# Fitting a minibinder to the strands and loops of a VOC domain

A surface that mixes nonpolar side chains with charges and exposed backbone poses a chemical problem: a binder must cover the greasy parts without leaving polar groups stripped of water and unpaired. The site here, formed by strands and loops of a bacterial VOC domain-containing protein, is such a surface. All structures and outcomes below are computed, and none rests on a binding measurement.

Target sequence: MSSTSERPAFGAAVFYRDPFAALDWLEKAFGFTRQFVVTSPDGKLCHSEMRFEDGYLMICGEWPGMPATSPASLEGKNTQSVHVQLKGGLDAHCERARAAGAKIVREPDDQFYGDRVYAACDPEGHLWSFGQTVREVSREEAEKASGLKIDGWI

Starting design, a helical minibinder of 89 residues: SRERKRALSRPERETEFYQELNQALQQAAAENNGEPDKPQLKGILESLADDYNFTLKEAFSFAYEVLNSFPDPRVALKFIAAVGQLEAQ

Folding the sequences together gives this model.
């Protein structure tokens, strides 16, 4: 259990056509755990939060006319993606996601800034990226290796 | 008008109901600094249900769905609890 008594400053809501199925799949594929789920008397999802390490997400359903929706309802388009930082085990995490039916859109690969990263789409088309720091890299080193101008650093 | 609202098809009544309910709940949350006021919530639900020819039971069900996507989870949870308490009365 995390020792922090405060939530992270950022929290995301991820919208699904079938949010109950999403809770099951995200647990199986990505290892998120249900922090809590509130269900109405007639079986509707009222609120849900999933946790991964010290972070959390809200998993939400759609309702008619709302301005936010699932990629499954938007011809597969995303207007955002979610990044999840792992402490280790990135390659095994990717294989777990693949086995659960995730579409791997970027295989695990080392980046110039010292992270190893993979990216996947879930069954409704949400885009996720997962990263693990595998080497400490200075800003100068990253600029030299990439040829990019970098203002500010980690 | 109520006459126009009631003449809509059920999918159209639902869509307008959800949109009006979301707006009303967000406004109530803003007016009350995130705290639900049960008499106000009951009035909102009863008025909208009557306007669109839904039962109060249906209105509660729609309210849970709208609140599921409320932007602030701490406000959402308080409103969900208040709606649940009203339904249980």
């Amino acid at each position: 259990m995390s020792s922090t008594s405060e939530r992270p400053a950022f929290g995301a809501a991820v919208f699904y056509r079938d949010p109950f199925a999403a809770l099951d799949w995200l647990e199986k594929a990505f290892g998120f755990t249900r922090q809590f789920v509130v269900t109405s008397p007639d079986g509707k999802l009222c609120h849900s939060e999933m946790r991964f390490e010290d972070g959390y997400l809200m998993i939400c359903g759609e309702w008619p006319g709302m301005p936010a929706t699932s990629p499954a309802s938007l011809e597969g388009k995303n207007t955002q993606s979610v990044h999840v930082q792992l402490k280790g085990g990135l390659d095994a995490h990717c294989e777990r996601a693949r086995a659960a039916g995730a579409k791997i859109v970027r295989e695990p690969d080392d980046q110039f800034y010292g992270d190893r990263v993979y990216a996947a789409c879930d069954p409704e088309g949400h885009l996720w990226s997962f990263g693990q720091t595998v080497r400490e890299v200075s800003r100068e080193e990253a600029e030299k290796a990439s040829g990019l101008k970098i203002d500010g650093w980690i | 008008s109520r006459e126009r609202k009631r003449a809509l098809s059920r999918p159209e009544r639902e869509t307008e109901f959800y949109q009006e309910l979301n707006q009303a709940l967000q406004q109530a949350a803003a007016e009350n600094n995130g705290e639900p006021d049960k008499p106000q919530l009951k009035g909102i639900l009863e008025s909208l249900a009557d306007d669109y020819n839904f039962t109060l039971k249906e209105a509660f069900s729609f309210a849970y769905e709208v609140l599921n996507s409320f932007p602030d989870p701490r406000v959402a949870l308080k409103f969900i609890a208040a709606v649940g308490q009203l339904e249980a009365q």

Every substitution is in the binder. Each trial is made on, and compared with, the baseline, meaning the best design up to that point.

## Helices 4 and 5 and the target's strands

Trial 1 combines E65N and V66R in helix 4. The binder's Glu65 forms a salt bridge with target Lys44, while its Val66 rests against target Trp63. The pair is predicted to be severely damaging. No reliable bound structure emerges, so the new contacts are unknown. Losing a charge pair could be responsible, as could placing a long, charged arginine where a compact nonpolar group sat.

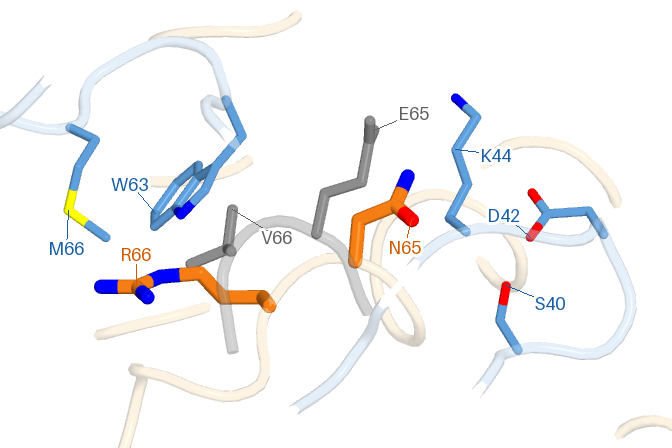
E65N and V66R near target Lys44 and Trp63, with old side chains in gray, new ones in orange and target residues in blue. In every panel, a dashed line is a polar contact in that particular model; the description keeps to bonds found in a majority of the models.

Trial 2 makes E65Q, N68L and L77F. Besides the Glu65 salt bridge, this involves binder Asn68, which hydrogen bonds to the backbone of target Cys46 and Gly61, and binder Leu77, which lies against target Phe36 and His47. The design is predicted to bind far worse, and its placement on the target is uncertain. Glutamine lacks the charge, leucine cannot make side-chain hydrogen bonds and phenylalanine needs more room, so any of the three may contribute.

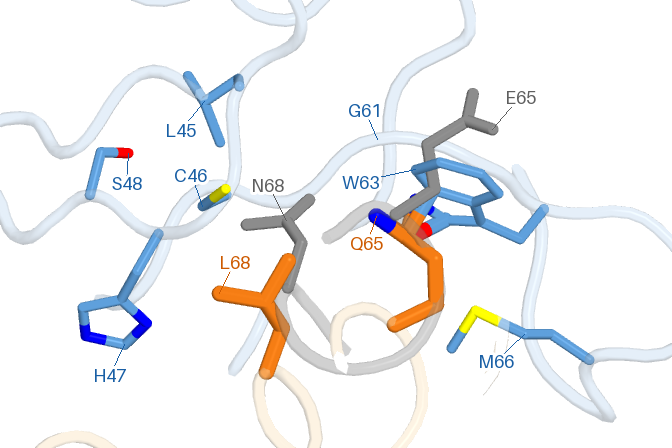
N68L and E65Q, shown with target Leu45, Cys46, Gly61 and Trp63.

In trial 3, N22I replaces a helix 2 residue touching target Trp63, and L77I alters the helix 5 contact with target Phe36 and His47. The predicted damage is large, again leaving no dependable model of the complex. Isoleucine branches close to the backbone and may fit one or both helical positions poorly.

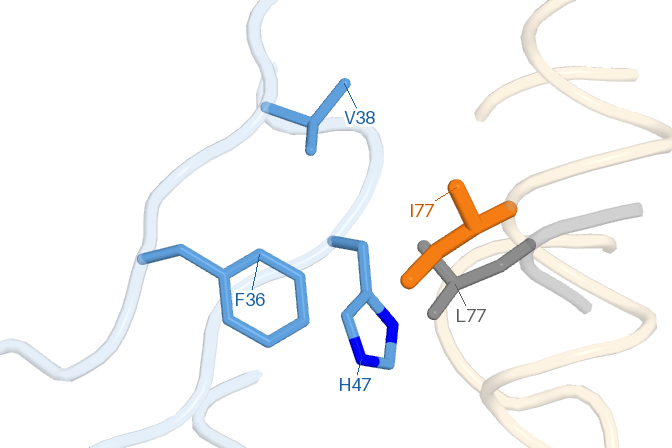
L77I beside target Phe36, Val38 and His47.

## Helix 2 and the loop around target Trp63

Trial 4 brings together T15V, Y18H and L56Q. Binder Thr15 sits against target Pro64, Tyr18 against target Trp63 and Pro64, and Leu56 has no persistent partner on the target. This set is predicted to be advantageous and becomes the baseline.

Val15 and His18 keep the same partners, Gln56 still makes no lasting contact, and binder Pro73 shifts from target Met58 to His47. Valine may suit the nonpolar proline ring better than threonine does, and histidine offers a smaller flat ring than tyrosine. The contacts do not reveal which substitution matters.

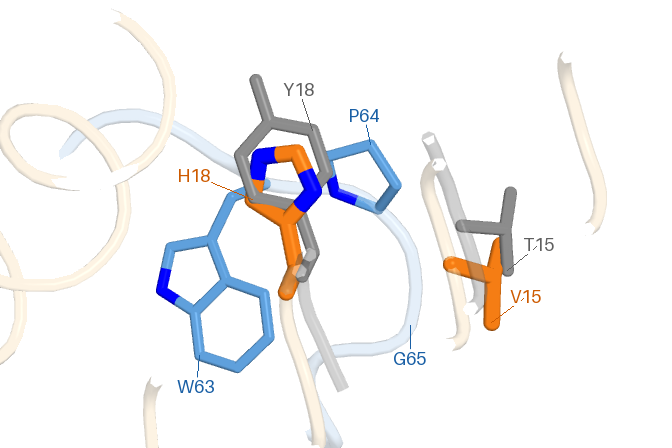
Y18H and T15V next to target Trp63, Pro64 and Gly65.

Trial 5 tests Q19M, N22V and S69W. In the baseline, binder Gln19 hydrogen bonds to the backbone of target Gly65, Asn22 touches target Trp63, and Ser69 hydrogen bonds to that same tryptophan. Binding is predicted to be worse.

All three new side chains contact target Trp63, and Trp69 also reaches target Phe15, Met66, Pro67 and Ala68. However, the Gln19 and Ser69 hydrogen bonds disappear, along with the packing of binder Asn68 on target Cys46. The added nonpolar surface apparently does not repay what is lost.

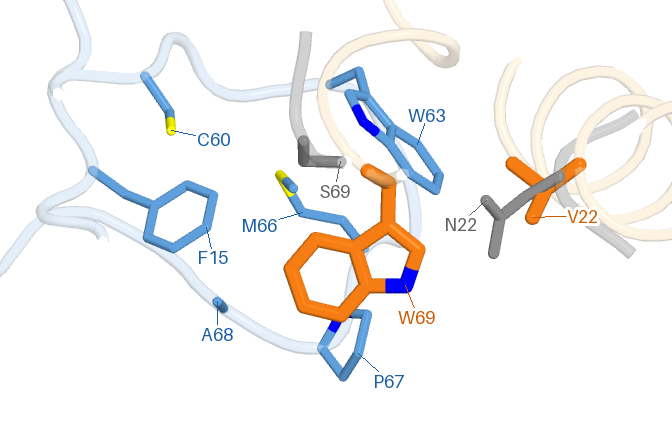
S69W and N22V with target Phe15, Trp63, Met66, Pro67 and Ala68.

Trial 6 introduces H18N, L67F and E87A. Binder His18 lies against target Trp63 and Pro64, whereas Leu67 only grazes target Cys46 and Glu87 grazes target Pro41. Together they are predicted to be highly damaging.

Asn18 still touches target Trp63 and hydrogen bonds to the Pro64 backbone, but no longer packs against that proline. Phe67 and Ala87 make no lasting target contact, and binder Gln19 and Ser69 lose their hydrogen bonds to the loop. Removing the ring at position 18 may loosen this region, although the bulkier Phe67 could also disturb the binder's own packing.

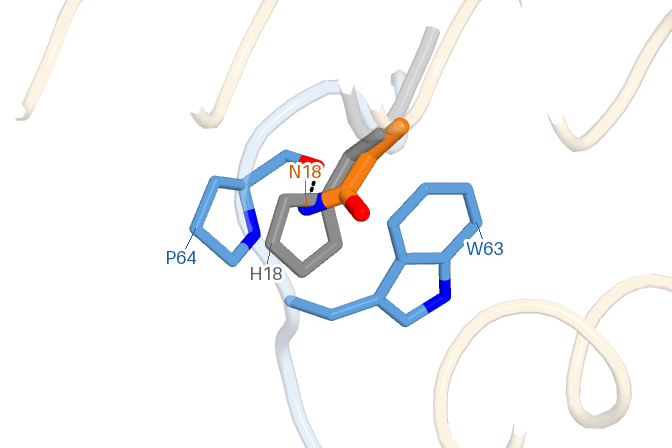
H18N beside target Trp63 and Pro64.

Trial 7 makes the single substitution Q27E, at a helix 2 position with no regular target contact. It is predicted to be tolerated, with essentially no change, and the baseline stays. Glu27 also remains clear of the target, which probably explains why the added charge matters so little.

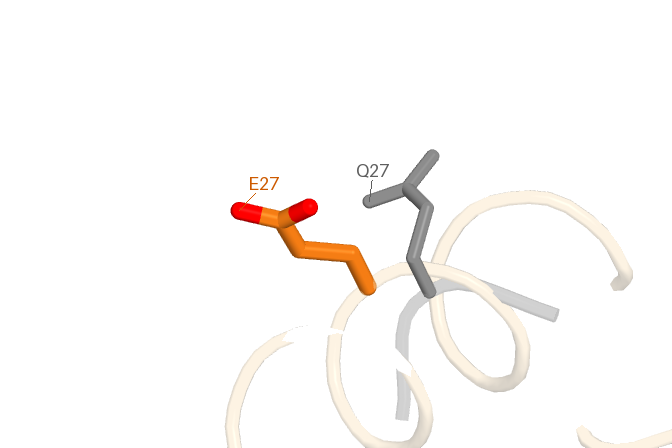
Q27E, with no target residue near enough to be drawn.

## The loop around target Asp42 and the rim of the interface

Trial 8 pairs S61E with E87W. The binder's Ser61 hydrogen bonds to target Asp42, and its Glu87 just brushes target Pro41. The variant is predicted to bind worse.

Glu61 contacts target Asp42 and Lys44, bringing two negative charges close together, while Trp87 hardly reaches Asp42. Binder Lys57 gains a salt bridge to that aspartate, but Tyr64 loses its packing on target Pro41 and Glu65 its packing on target Lys44. Repulsion and extra bulk at position 61 are plausible causes, though E87W may share the blame.

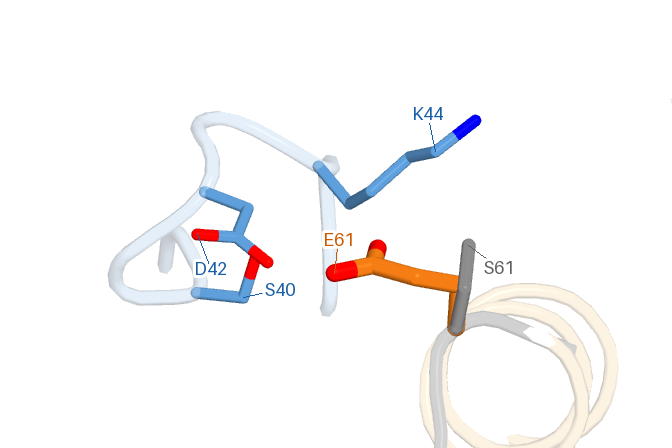
S61E among target Ser40, Asp42 and Lys44.

Trial 9 changes the same hydrogen-bonding serine alone, with S61T. The prediction is for worse binding. Thr61 keeps the bond to target Asp42 and now presses on target Lys44, while binder Glu65 stops packing against that lysine. Since the hydroxyl survives, the likely problem is space: even one extra methyl group seems to interfere with a neighboring contact.

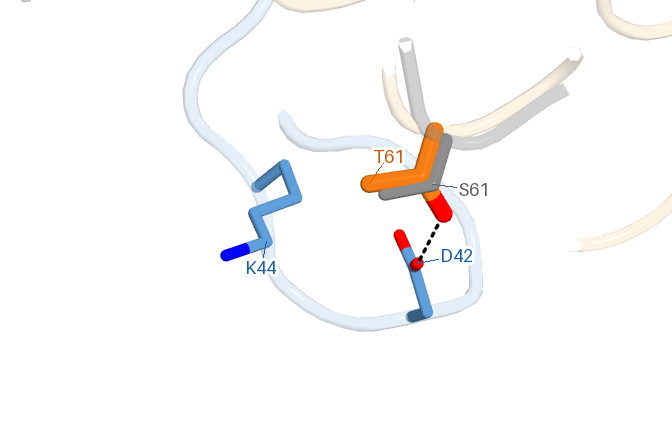
S61T beside target Asp42 and Lys44.

Trial 10 combines V15L and P71N. Binder Val15 rests on target Pro64, and Pro71, in the loop between helices 4 and 5, only skims target Met58. This combination is predicted to be damaging. Leu15 makes marginal contact with target Pro64 and Gly65, and Asn71 is just as marginal at Met58. Although leucine is larger than valine, its shape may fit this turn less closely.

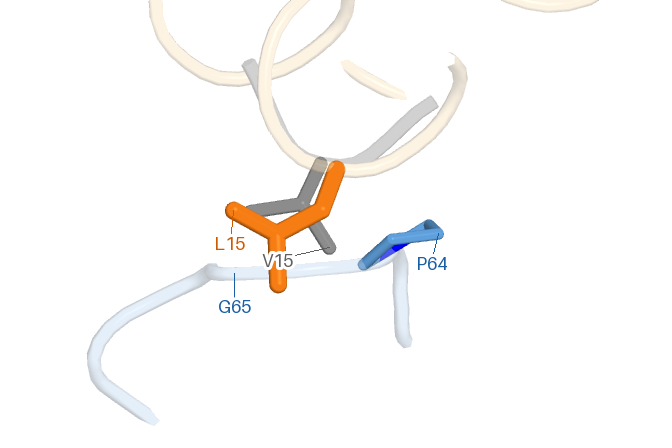
V15L near target Pro64 and Gly65.

Trial 11 installs two aromatic rings through S61Y and I80F. Binder Ser61 supplies the hydrogen bond to target Asp42, and Ile80 sits against target Cys46. Predicted binding is much worse, and no trustworthy bound arrangement is found. Crowding is a reasonable guess, particularly as threonine was already unfavorable at position 61, but the effect of Phe80 cannot be separated out.

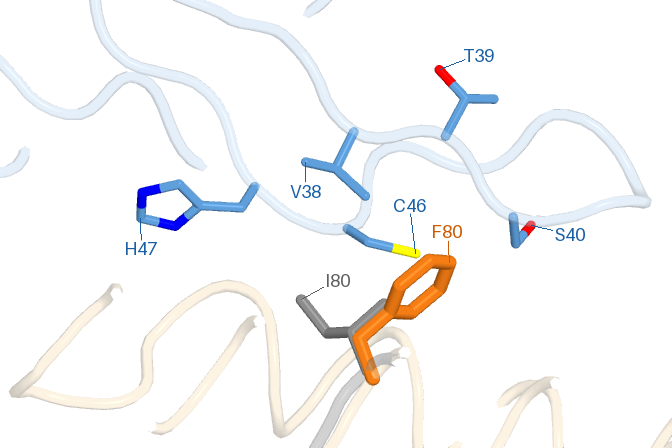
I80F with target Val38, Ser40, Cys46 and His47.

Trial 12 takes P71N alone, replacing the proline that skims target Met58. The substitution is predicted to be tolerated, leaving binding about the same, and it is not carried forward. Asn71 now packs against the methionine, to no evident advantage. This result points to V15L as the likely source of the loss in trial 10.

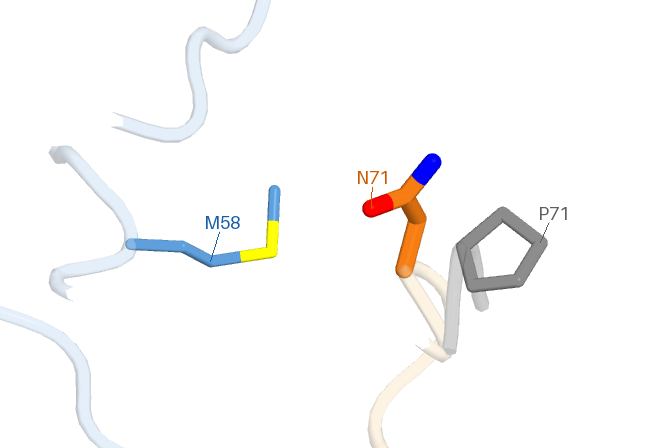
P71N beside target Met58.

Trial 13 makes Q26H in helix 2 and G84A in helix 5. Neither original residue has a sustained contact with the target. The design is predicted to bind better and becomes the baseline.

His26 stays away from the target, but Ala84 settles against target Pro41. Binder Pro73 also picks up target Arg7, and Leu77 picks up target Val38. Alanine adds a small nonpolar contact and favors a helix more than glycine does, so it may steady helix 5 along the strands. That is an inference, because G84A is not tested without Q26H.

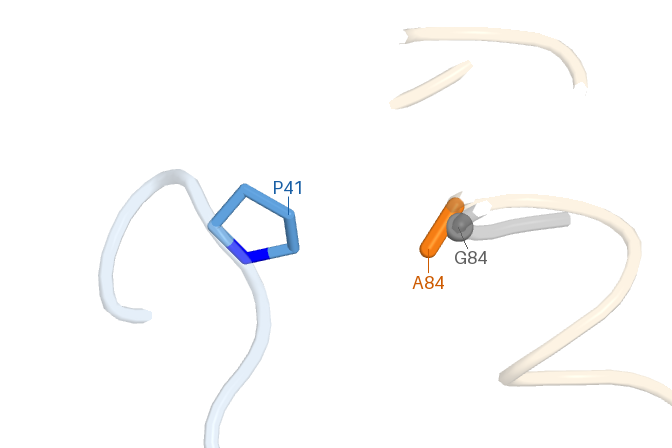
G84A next to target Pro41.

## Helix 4 and its flanking contacts

Trial 14 pairs E65T with L67I. Binder Glu65 both packs against target Lys44 and forms a salt bridge with it, while Leu67 lightly touches target Cys46. A large loss of binding is predicted.

Thr65 preserves the packing but not the salt bridge, and Ile67 remains peripheral. New contacts from binder Ser61 to target Lys44 and from Ile80 to target Val38 do not compensate. The missing charge fits the results of trials 1 and 2, though two beta-branched residues could also strain helix 4.

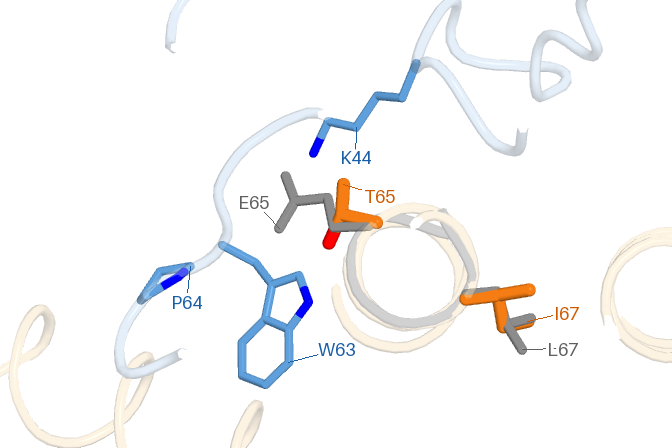
E65T and L67I with target Lys44, Trp63 and Pro64.

Trial 15 consists of V15E, H18Y and Q89E. Binder Val15 touches target Pro64 and Gly65, His18 touches target Trp63 and Pro64, and the terminal Gln89 has no stable partner. The set is predicted to be strongly damaging.

Glu15 and Tyr18 keep those contacts and Glu89 adds none. Elsewhere, binder Gln19, Pro73 and Leu77 lose their packing on target Gly65, Arg7 and Val38, respectively. A carboxylate against a proline ring is a likely liability, and the return to tyrosine may undo part of the gain from trial 4.

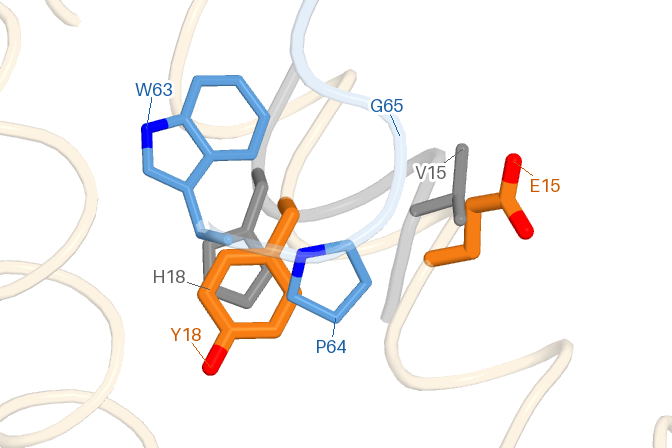
H18Y and V15E against target Trp63, Pro64 and Gly65.

Trial 16 is Y64Q alone. The ring of binder Tyr64 spans target Ser40, Pro41 and Cys46. With glutamine there, the design is predicted to bind far worse.

Gln64 retains only the Cys46 contact. Binder Ser61 also loses its hydrogen bond to target Asp42, Glu65 its packing on target Lys44, and Ala84 its contact with target Pro41. The broad, rigid ring appears to hold this loop against the binder in a way that a narrow, flexible side chain cannot.

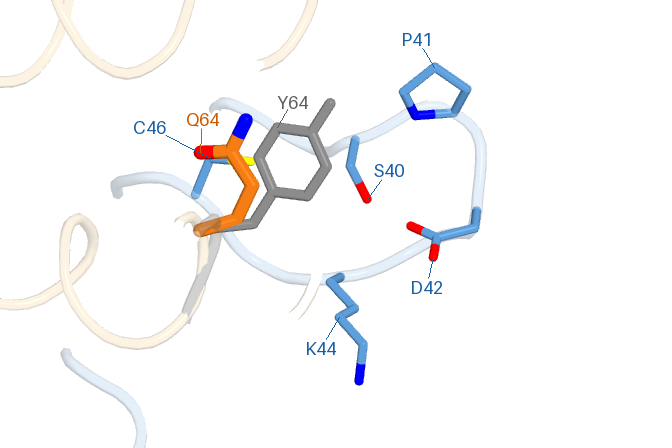
Y64Q with target Ser40, Pro41, Asp42, Lys44 and Cys46.

Trial 17 applies P71N to the baseline that now carries His26 and Ala84, where Pro71 still only skims target Met58. Here it is predicted to be advantageous, and it is kept.

Asn71 packs against Met58. Binder Ser61 gains a hydrogen bond to target Lys44, Tyr64 contacts that lysine, and Glu65 reaches target Trp63. Meanwhile, binder Asn68 stops packing on target Cys46 and Cys60, and Ser69 leaves target Phe15. Replacing proline may let helix 4 settle differently, but the contacts do not fully explain why this helps here and not in trial 12.

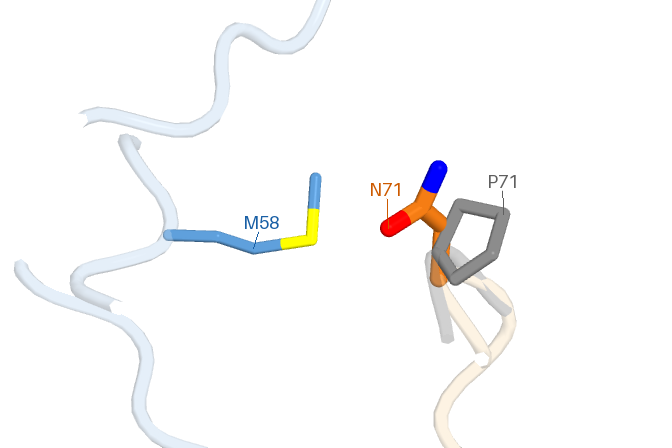
P71N and target Met58.

## The assembled interface

The best design overall comes from trial 17 and carries T15V, Y18H, Q26H, L56Q, P71N and G84A. It is predicted to bind far better than the starting design, and its interface is modelled with confidence.

Final sequence: SRERKRALSRPEREVEFHQELNQALHQAAAENNGEPDKPQLKGILESLADDYNFTQKEAFSFAYEVLNSFNDPRVALKFIAAVAQLEAQ

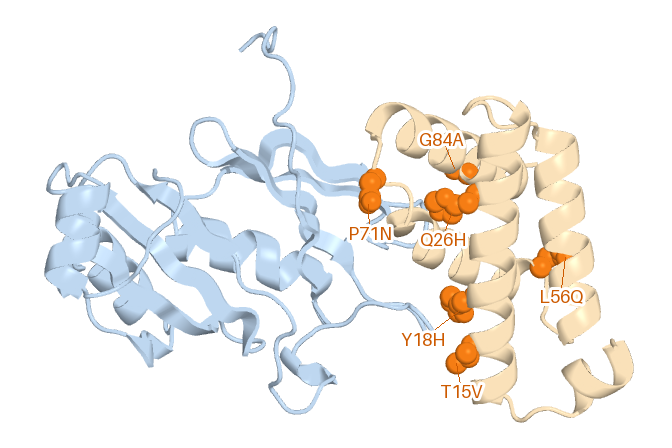
The final complex, with the target in pale blue, the binder in pale orange and side chains that differ from the start as orange spheres.

## What the target asks of a binder

At the target loop from Ser40 to Lys44, the predictions favor a broad aromatic ring at binder position 64 and a small hydroxyl side chain at 61. Single substitutions support both Tyr64 and Ser61. An acid at 65, paired with target Lys44, also appears important, although it is only ever replaced alongside other residues.

At the target loop from Trp63 to Gly65, the favored binder has a compact valine at 15 and a histidine ring at 18, with Asn22 and Val66 against the tryptophan. Gln19 and Asn68 supply hydrogen bonds to the target's backbone. Along helix 5, nonpolar Pro73, Leu77 and Ile80 cover the strands, and the small Ala84 meets target Pro41. Asn71 reaches target Met58, with a predicted benefit that depends on the rest of the sequence.

The predictions argue against enlarging binder position 61, placing an acid there beside target Asp42, removing the ring at 64 or neutralizing position 65. More tentatively, they disfavor leucine or glutamate at 15, and trading hydrogen-bonding side chains for nonpolar bulk.